Designing a minibinder against a death-on-curing family toxin

The target is a death-on-curing family toxin of a type II toxin-antitoxin system from Pseudomonadota.

Target sequence, possibly a single domain: MERKLLQSTLARPRQISAYVRAPSIIDMAAAYTAEIVRNHPFIDGNKRTGFMAGVLFLEPNGYRFTASEEDAAQAVLGLAAGTLDEQGYAAFLRANASFL

Starting binder sequence: SEELKRLLDVLREAAERIANGELVDEEDVEAIRELKREFGGEFEALFDIFEMVLERAAAGEKPTKIEQEFSKDIAKFLKALKKEYVN

Backbone model:
Amino acid sequence: MERKLLQSTLARPRQISAYVRAPSIIDMAAAYTAEIVRNHPFIDGNKRTGFMAGVLFLEPNGYRFTASEEDAAQAVLGLAAGTLDEQGYAAFLRANASFL
Amino acid sequence: SEELKRLLDVLREAAERIANGELVDEEDVEAIRELKREFGGEFEALFDIFEMVLERAAAGEKPTKIEQEFSKDIAKFLKALKKEYVN
Repeated sequence: MERKLLQSTLARPRQISAYVRAPSIIDMAAAYTAEIVRNHPFIDGNKRTGFMAGVLFLEPNGYRFTASEEDAAQAVLGLAAGTLDEQGYAAFLRANASFL
Repeated sequence: SEELKRLLDVLREAAERIANGELVDEEDVEAIRELKREFGGEFEALFDIFEMVLERAAAGEKPTKIEQEFSKDIAKFLKALKKEYVN
């Protein structure tokens, strides 16, 4: 029997069971950004910190983030405002990260 | 508690070193792992990424600019966390 846990959601990106289809590195990076942006651990700066957390997850996992700062800022604003969901943010990362 | 106070102080200082482009040691990596256990999954995303940054710096990898900027935010967060959770 397979247990399925979607690690790319919210607070527990590291909870991957052997029976759950693992989220991609991109999906996990998006989850890191979304959790920080959504949970507001700071009074301000959560968008910048959440963005950096996602990029910092990508780079040691073999991806290079290639979007301009302006495009990244717009995507993070959409995530914070709720006009872009986590899956939409993952799509933004997928279009703007190159695997090496 | 005194252990929580110690962990938050150690990790704030480690974050400040990384923010200045400096390396850290394996004691700092163990400290973030202990802190994560104390918080039981709260702030897990923030701590997971900081752990990765600490691991690189403890392994001798010079902090990148984005790691330095992230660590400045972490230092502020840990200072605020200490005020909230430690008397």

All structures and binding changes described here are computational predictions, not experimental observations.

We begin with F43Y, at a binder loop residue that rests against target Pro41. Predicted binding is about the same, so we keep the starting design as our parent sequence. The binder shifts, and Tyr43 only grazes target Phe42.

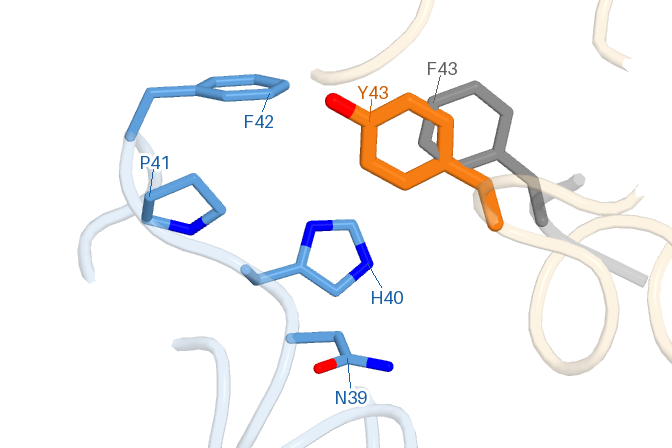
F43Y, with the old side chain in gray, the new one in orange, and target Asn39, His40, Pro41 and Phe42 in blue. Only one of the repeated predictions is pictured each time, with dashes for its possible hydrogen bonds; the discussion ignores those that don't recur across predictions.

Trial 2 is I66L in helix 4, where binder Ile66 touches target Met52, Val55 and Leu56. This replacement is predicted to stabilize the complex, and it enters the parent sequence. Leucine meets the same residues, so the likely reason is shape: branching farther from the backbone may suit both the helix and this hydrophobic patch.

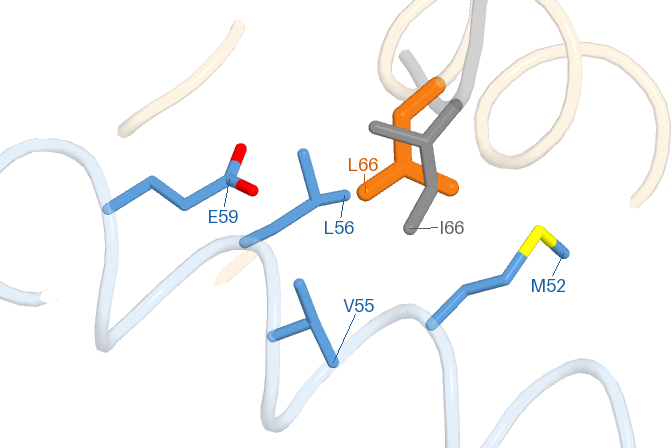
I66L beside target Met52, Val55, Leu56 and Glu59.

Trial 3 combines I49R, V53L and D73W. In helix 3, binder Ile49 nestles among target Tyr32, Ala53, Leu56 and Phe57, while binder Val53 brushes that leucine. In helix 4, Asp73 forms a salt bridge with target Arg48 and a hydrogen bond with target Thr49. The predicted loss is large, and the binder can no longer be placed reliably. Burying arginine's charge is a plausible cause, though the bulky tryptophan or the leucine could contribute.

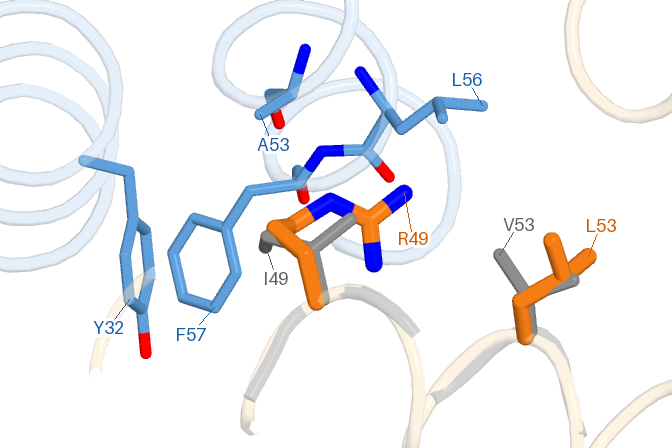
I49R and V53L, laid onto the earlier pose, near target Tyr32, Ala53, Leu56 and Phe57.

Trial 4 brings L46F, D48F and D73F. In helix 3, Leu46 touches target Ile36 and Asp48 hydrogen-bonds to target Tyr32, while Asp73 has the polar partners we just met. Predicted binding hardly moves, and the parent sequence stays. Phe46 reaches beyond target Ile36 to His40, Ile43 and Thr49. Phe48 meets target Tyr32 and Phe57, and Phe73 covers target Gly45, Arg48, Thr49 and Met52. The added packing may just offset the lost polar bonds.

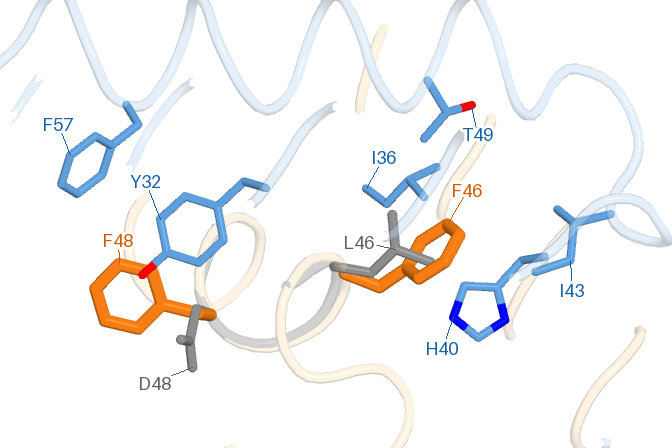
L46F and D48F near target Tyr32, Ile36, His40 and Phe57, with the old binder laid onto the new pose.

Trial 5, D48E, lengthens the acid that bonds to target Tyr32. The replacement is computed to be neutral and is not kept. Glutamate makes the same hydrogen bond, so either length seems to serve.

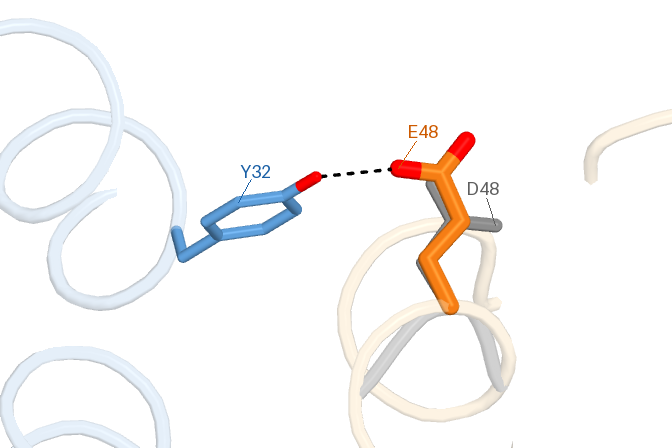
D48E beside target Tyr32, with the old binder laid onto the new pose.

Trial 6 is K76E in helix 4. Lys76 lies near target Arg48 in the starting design but has no lasting contact in the parent sequence. There is no clear predicted change, and lysine stays. Glutamate finds no partner either, which probably explains why reversing the charge matters so little.

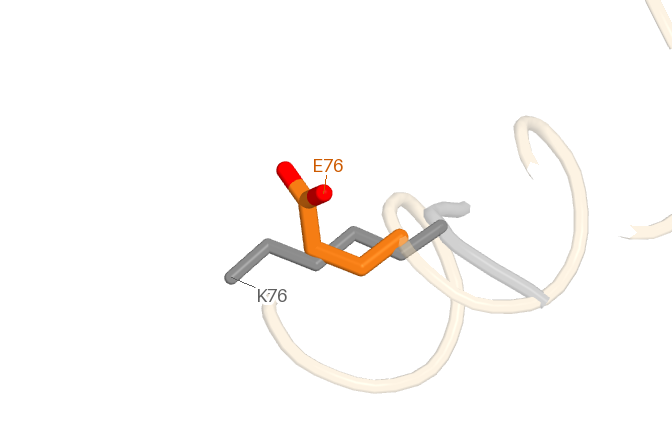
K76E, with no target residue close enough to be drawn.

Trial 7 pairs F43Y with E69T. Binder Phe43 now lacks a consistent contact, and Glu69 in helix 4 only skims target Arg48 and Met52. Predicted binding is essentially unchanged, so neither is kept. Tyr43 settles against target His40 and Phe42, and Thr69 against target Met52. Extra contacts, then, need not bring a predicted gain.

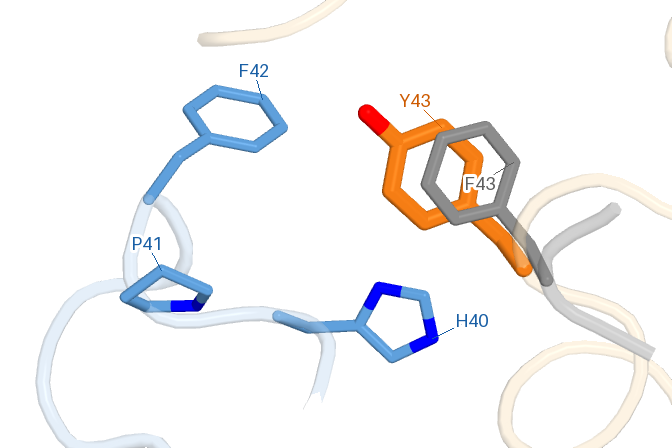
F43Y beside target His40, Pro41 and Phe42.

Trial 8 is M52I in helix 3, where the binder's methionine lies across target Leu56, Phe57 and Pro60. The complex is predicted to be about as stable, and methionine stays. Isoleucine keeps target Phe57 and Pro60, suggesting that a shorter hydrophobic side chain is enough.

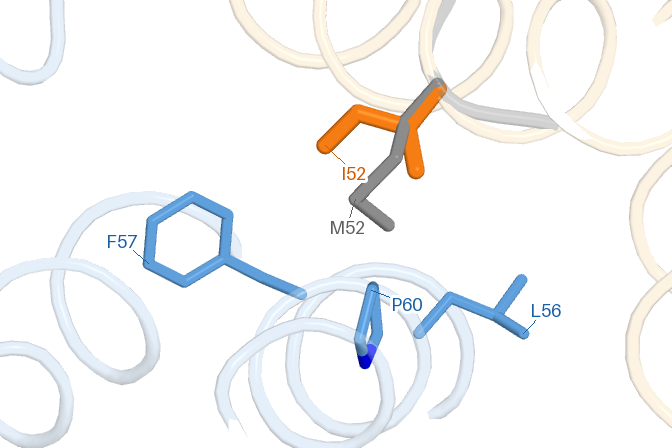
M52I near target Leu56, Phe57 and Pro60, with the old binder laid onto the new pose.

Trial 9 makes L46Y and D73E. Recall that Leu46 touches target Ile36, and Asp73 bonds to target Arg48 and Thr49. Predicted binding is stronger, and both replacements join the parent sequence. Tyr46 keeps target Ile36, reaches target Thr49 and hydrogen-bonds to target Asn46. Glu73 retains the salt bridge, and binder Glu44 and Ala45 gain backbone hydrogen bonds to target Glu35. The ring may fill space that leucine leaves open, but we cannot divide the credit.

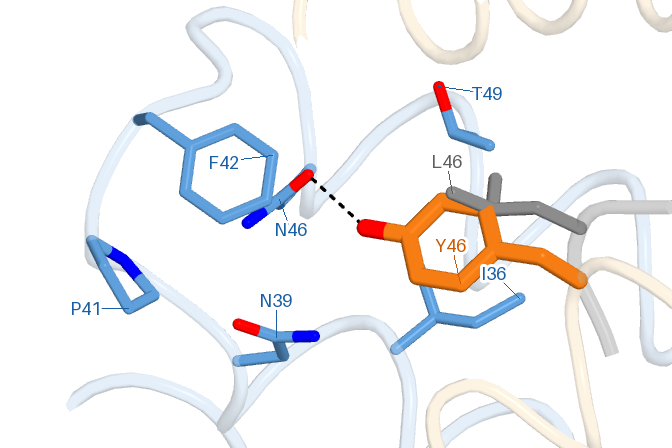
L46Y near target Ile36, Asn46 and Thr49.

Trial 10 combines F43L, E44K and Y46N. Phe43 now leans on target Phe42, Glu44 has its backbone bond to target Glu35, and Tyr46 spans target Ile36, Asn46 and Thr49. The set is computed to be unfavorable. Leu43 moves to target His40 and Lys44 preserves the backbone bond, but the new asparagine touches only target Ile36. Losing the ring's reach is one likely cause.

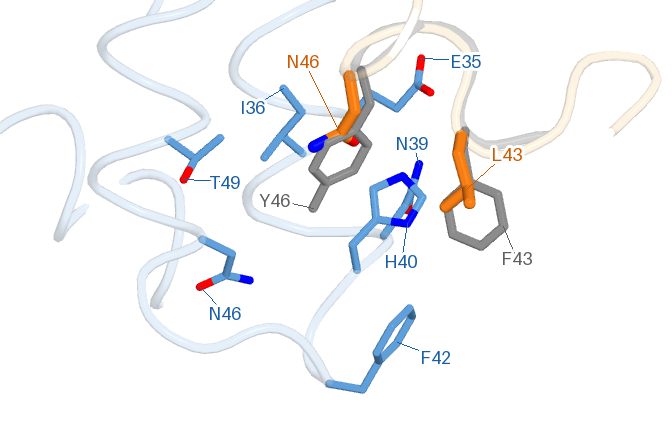
Y46N and F43L near target Ile36, His40, Phe42 and Thr49.

Trial 11 is F43K, V53L and F70L. Phe43 touches target Phe42, Val53 grazes target Leu56, and Phe70 in helix 4 sits among target Thr49, Met52, Ala53 and Leu56. Predicted binding is much weaker. Leu70 keeps those neighbors and Leu53 closes on target Leu56, but Lys43 scarcely reaches the target. The binder shifts, losing the bonds from Glu44 to target Glu35 and from Tyr46 to target Asn46. One or both phenylalanines may help seat it.

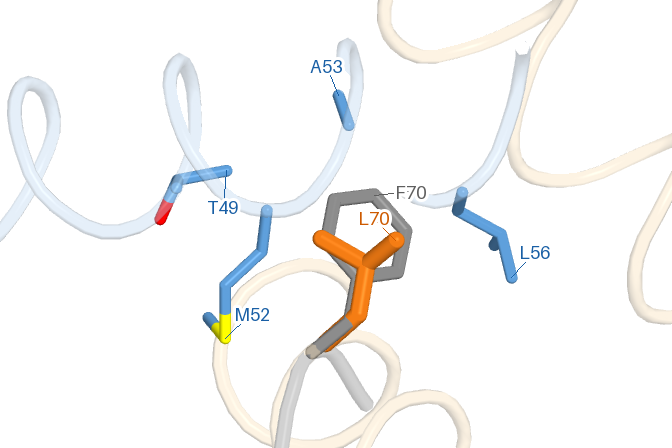
F70L among target Thr49, Met52, Ala53 and Leu56.

Trial 12 brings R56S, A80D and L81K. Arg56 in helix 3 has no regular partner, while Ala80 and Leu81 in helix 4 touch target Phe42. We get a predicted gain, and all three enter the parent sequence. None of the new residues holds a target contact. Binder Phe43 moves from target Phe42 to Ile43, and Tyr46 loses its hydrogen bond. These contacts do not explain the result.

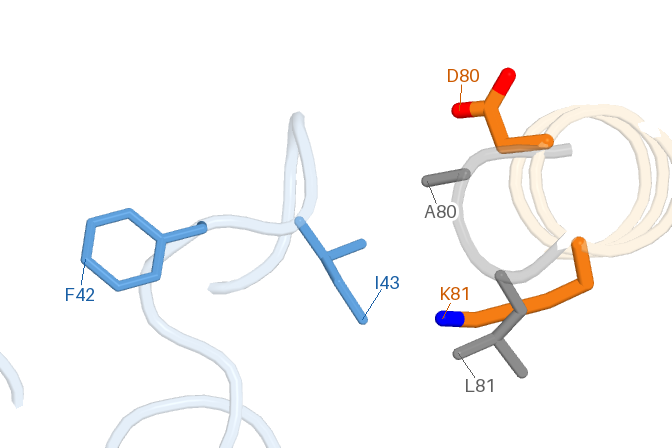
A80D and L81K with target Phe42 and Ile43.

Trial 13 pairs A59R with F70L. Ala59 in helix 3 makes no lasting contact, and Phe70 still occupies its patch. The pair is predicted to destabilize the complex greatly. Arg59 finds no partner, Leu70 lets go of target Ala53 and Leu56, and hydrogen bonds from binder Glu44 and Asp48 disappear. Both trials containing F70L fare badly, which suggests that the larger ring matters, although neither isolates it.

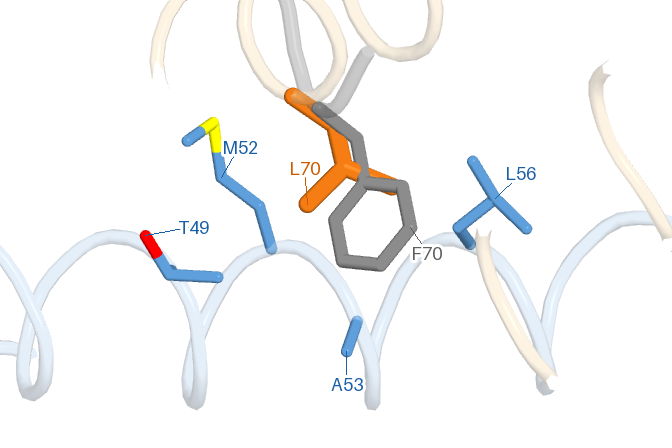
F70L beside target Thr49, Met52, Ala53 and Leu56.

Trial 14 makes Y46L, M52I and L66I. Tyr46 now contacts target Ile36, His40, Ile43 and Thr49, binder Met52 touches target Phe57, and Leu66 covers target Met52, Val55 and Leu56. The result is a predicted loss. Both isoleucines keep their positions' partners, but Leu46 retains only target Ile36, the pose shifts, and the backbone bonds to target Glu35 go. This fits a preference for tyrosine at 46 and leucine at 66.

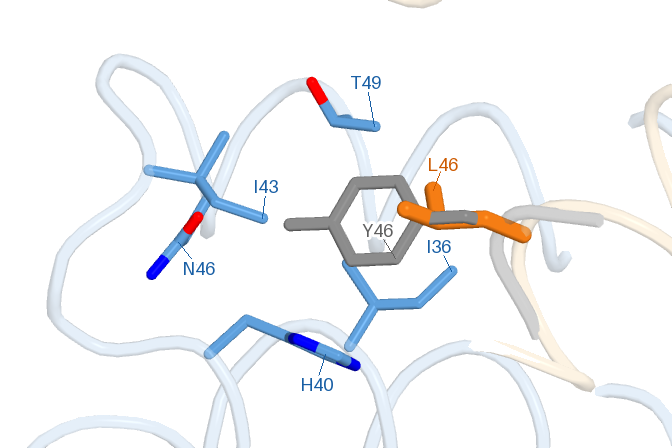
Y46L near target Ile36, His40, Ile43 and Thr49.

Trial 15 combines E44G, L66Y and E73A. Glu44 has its backbone bond to target Glu35, Leu66 covers its hydrophobic patch, and Glu73 now simply rests on target Thr49. The combination is computed to be highly unfavorable. Tyr66 adds target Phe51, but the binder shifts, and Gly44 and Ala73 make only glancing contact. Glycine may loosen the helix, tyrosine may crowd the patch, and alanine may be too short.

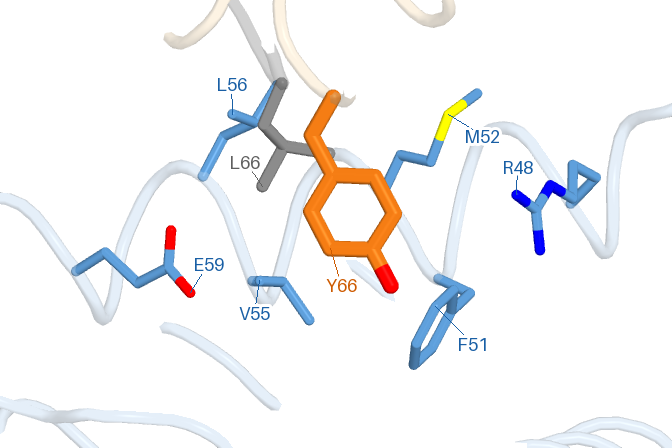
L66Y near target Phe51, Met52, Val55 and Leu56.

Trial 16 is E26R, E55K and E73G. Glu26 in helix 2 and Glu55 in helix 3 have no persistent target contact, while Glu73 touches target Thr49. Predicted binding is weaker. Gly73 hardly reaches that threonine, and binder Phe43 loses target Ile43, although Lys76 gains a salt bridge with target Asp44. Glycine probably costs packing and helix stability, but the charge reversals could also matter.

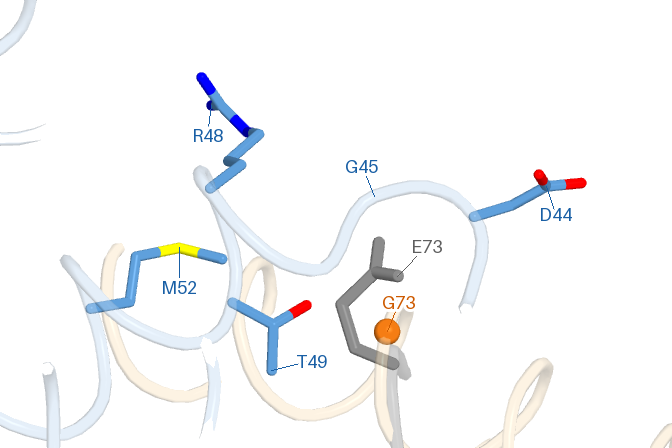
E73G near target Asp44, Arg48 and Thr49.

The best design is therefore that of trial 12, carrying L46Y, R56S, I66L, D73E, A80D and L81K. Its predicted binding is much stronger than the starting design's, and its interface is modelled with confidence.

Final binder sequence: SEELKRLLDVLREAAERIANGELVDEEDVEAIRELKREFGGEFEAYFDIFEMVLESAAAGEKPTKLEQEFSKEIAKFLKDKKKEYVN

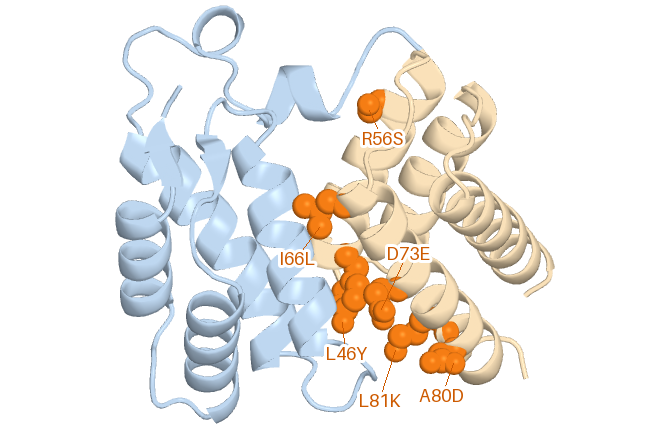
The final complex, with the target in pale blue, the binder in pale orange, and side chains that differ from the start as orange spheres.

So what does this target want? The predictions favor a hydrophobic face on binder helices 3 and 4. Ile49 and Phe70 meet around target Ala53 and Leu56, while Tyr46 reaches from target Ile36 to Thr49. Leu66 covers target Met52, Val55 and Leu56, and is the only replacement to give a predicted gain on its own.

Around that face, the favored design keeps an aromatic residue at binder position 43, a hydrophobic one at 52, and Phe77 against target Ile43. Its polar anchors are backbone bonds from positions 44 and 45 to target Glu35, an acid at 48 for target Tyr32, and Glu69 paired with target Arg48. Position 73 appears to need enough side chain to reach target Thr49.

The predictions argue against a charge at binder position 49, leucine at 70, smaller nonaromatic residues at 46, and alanine or glycine at 73, though each of these warnings rests on replacements made in combination.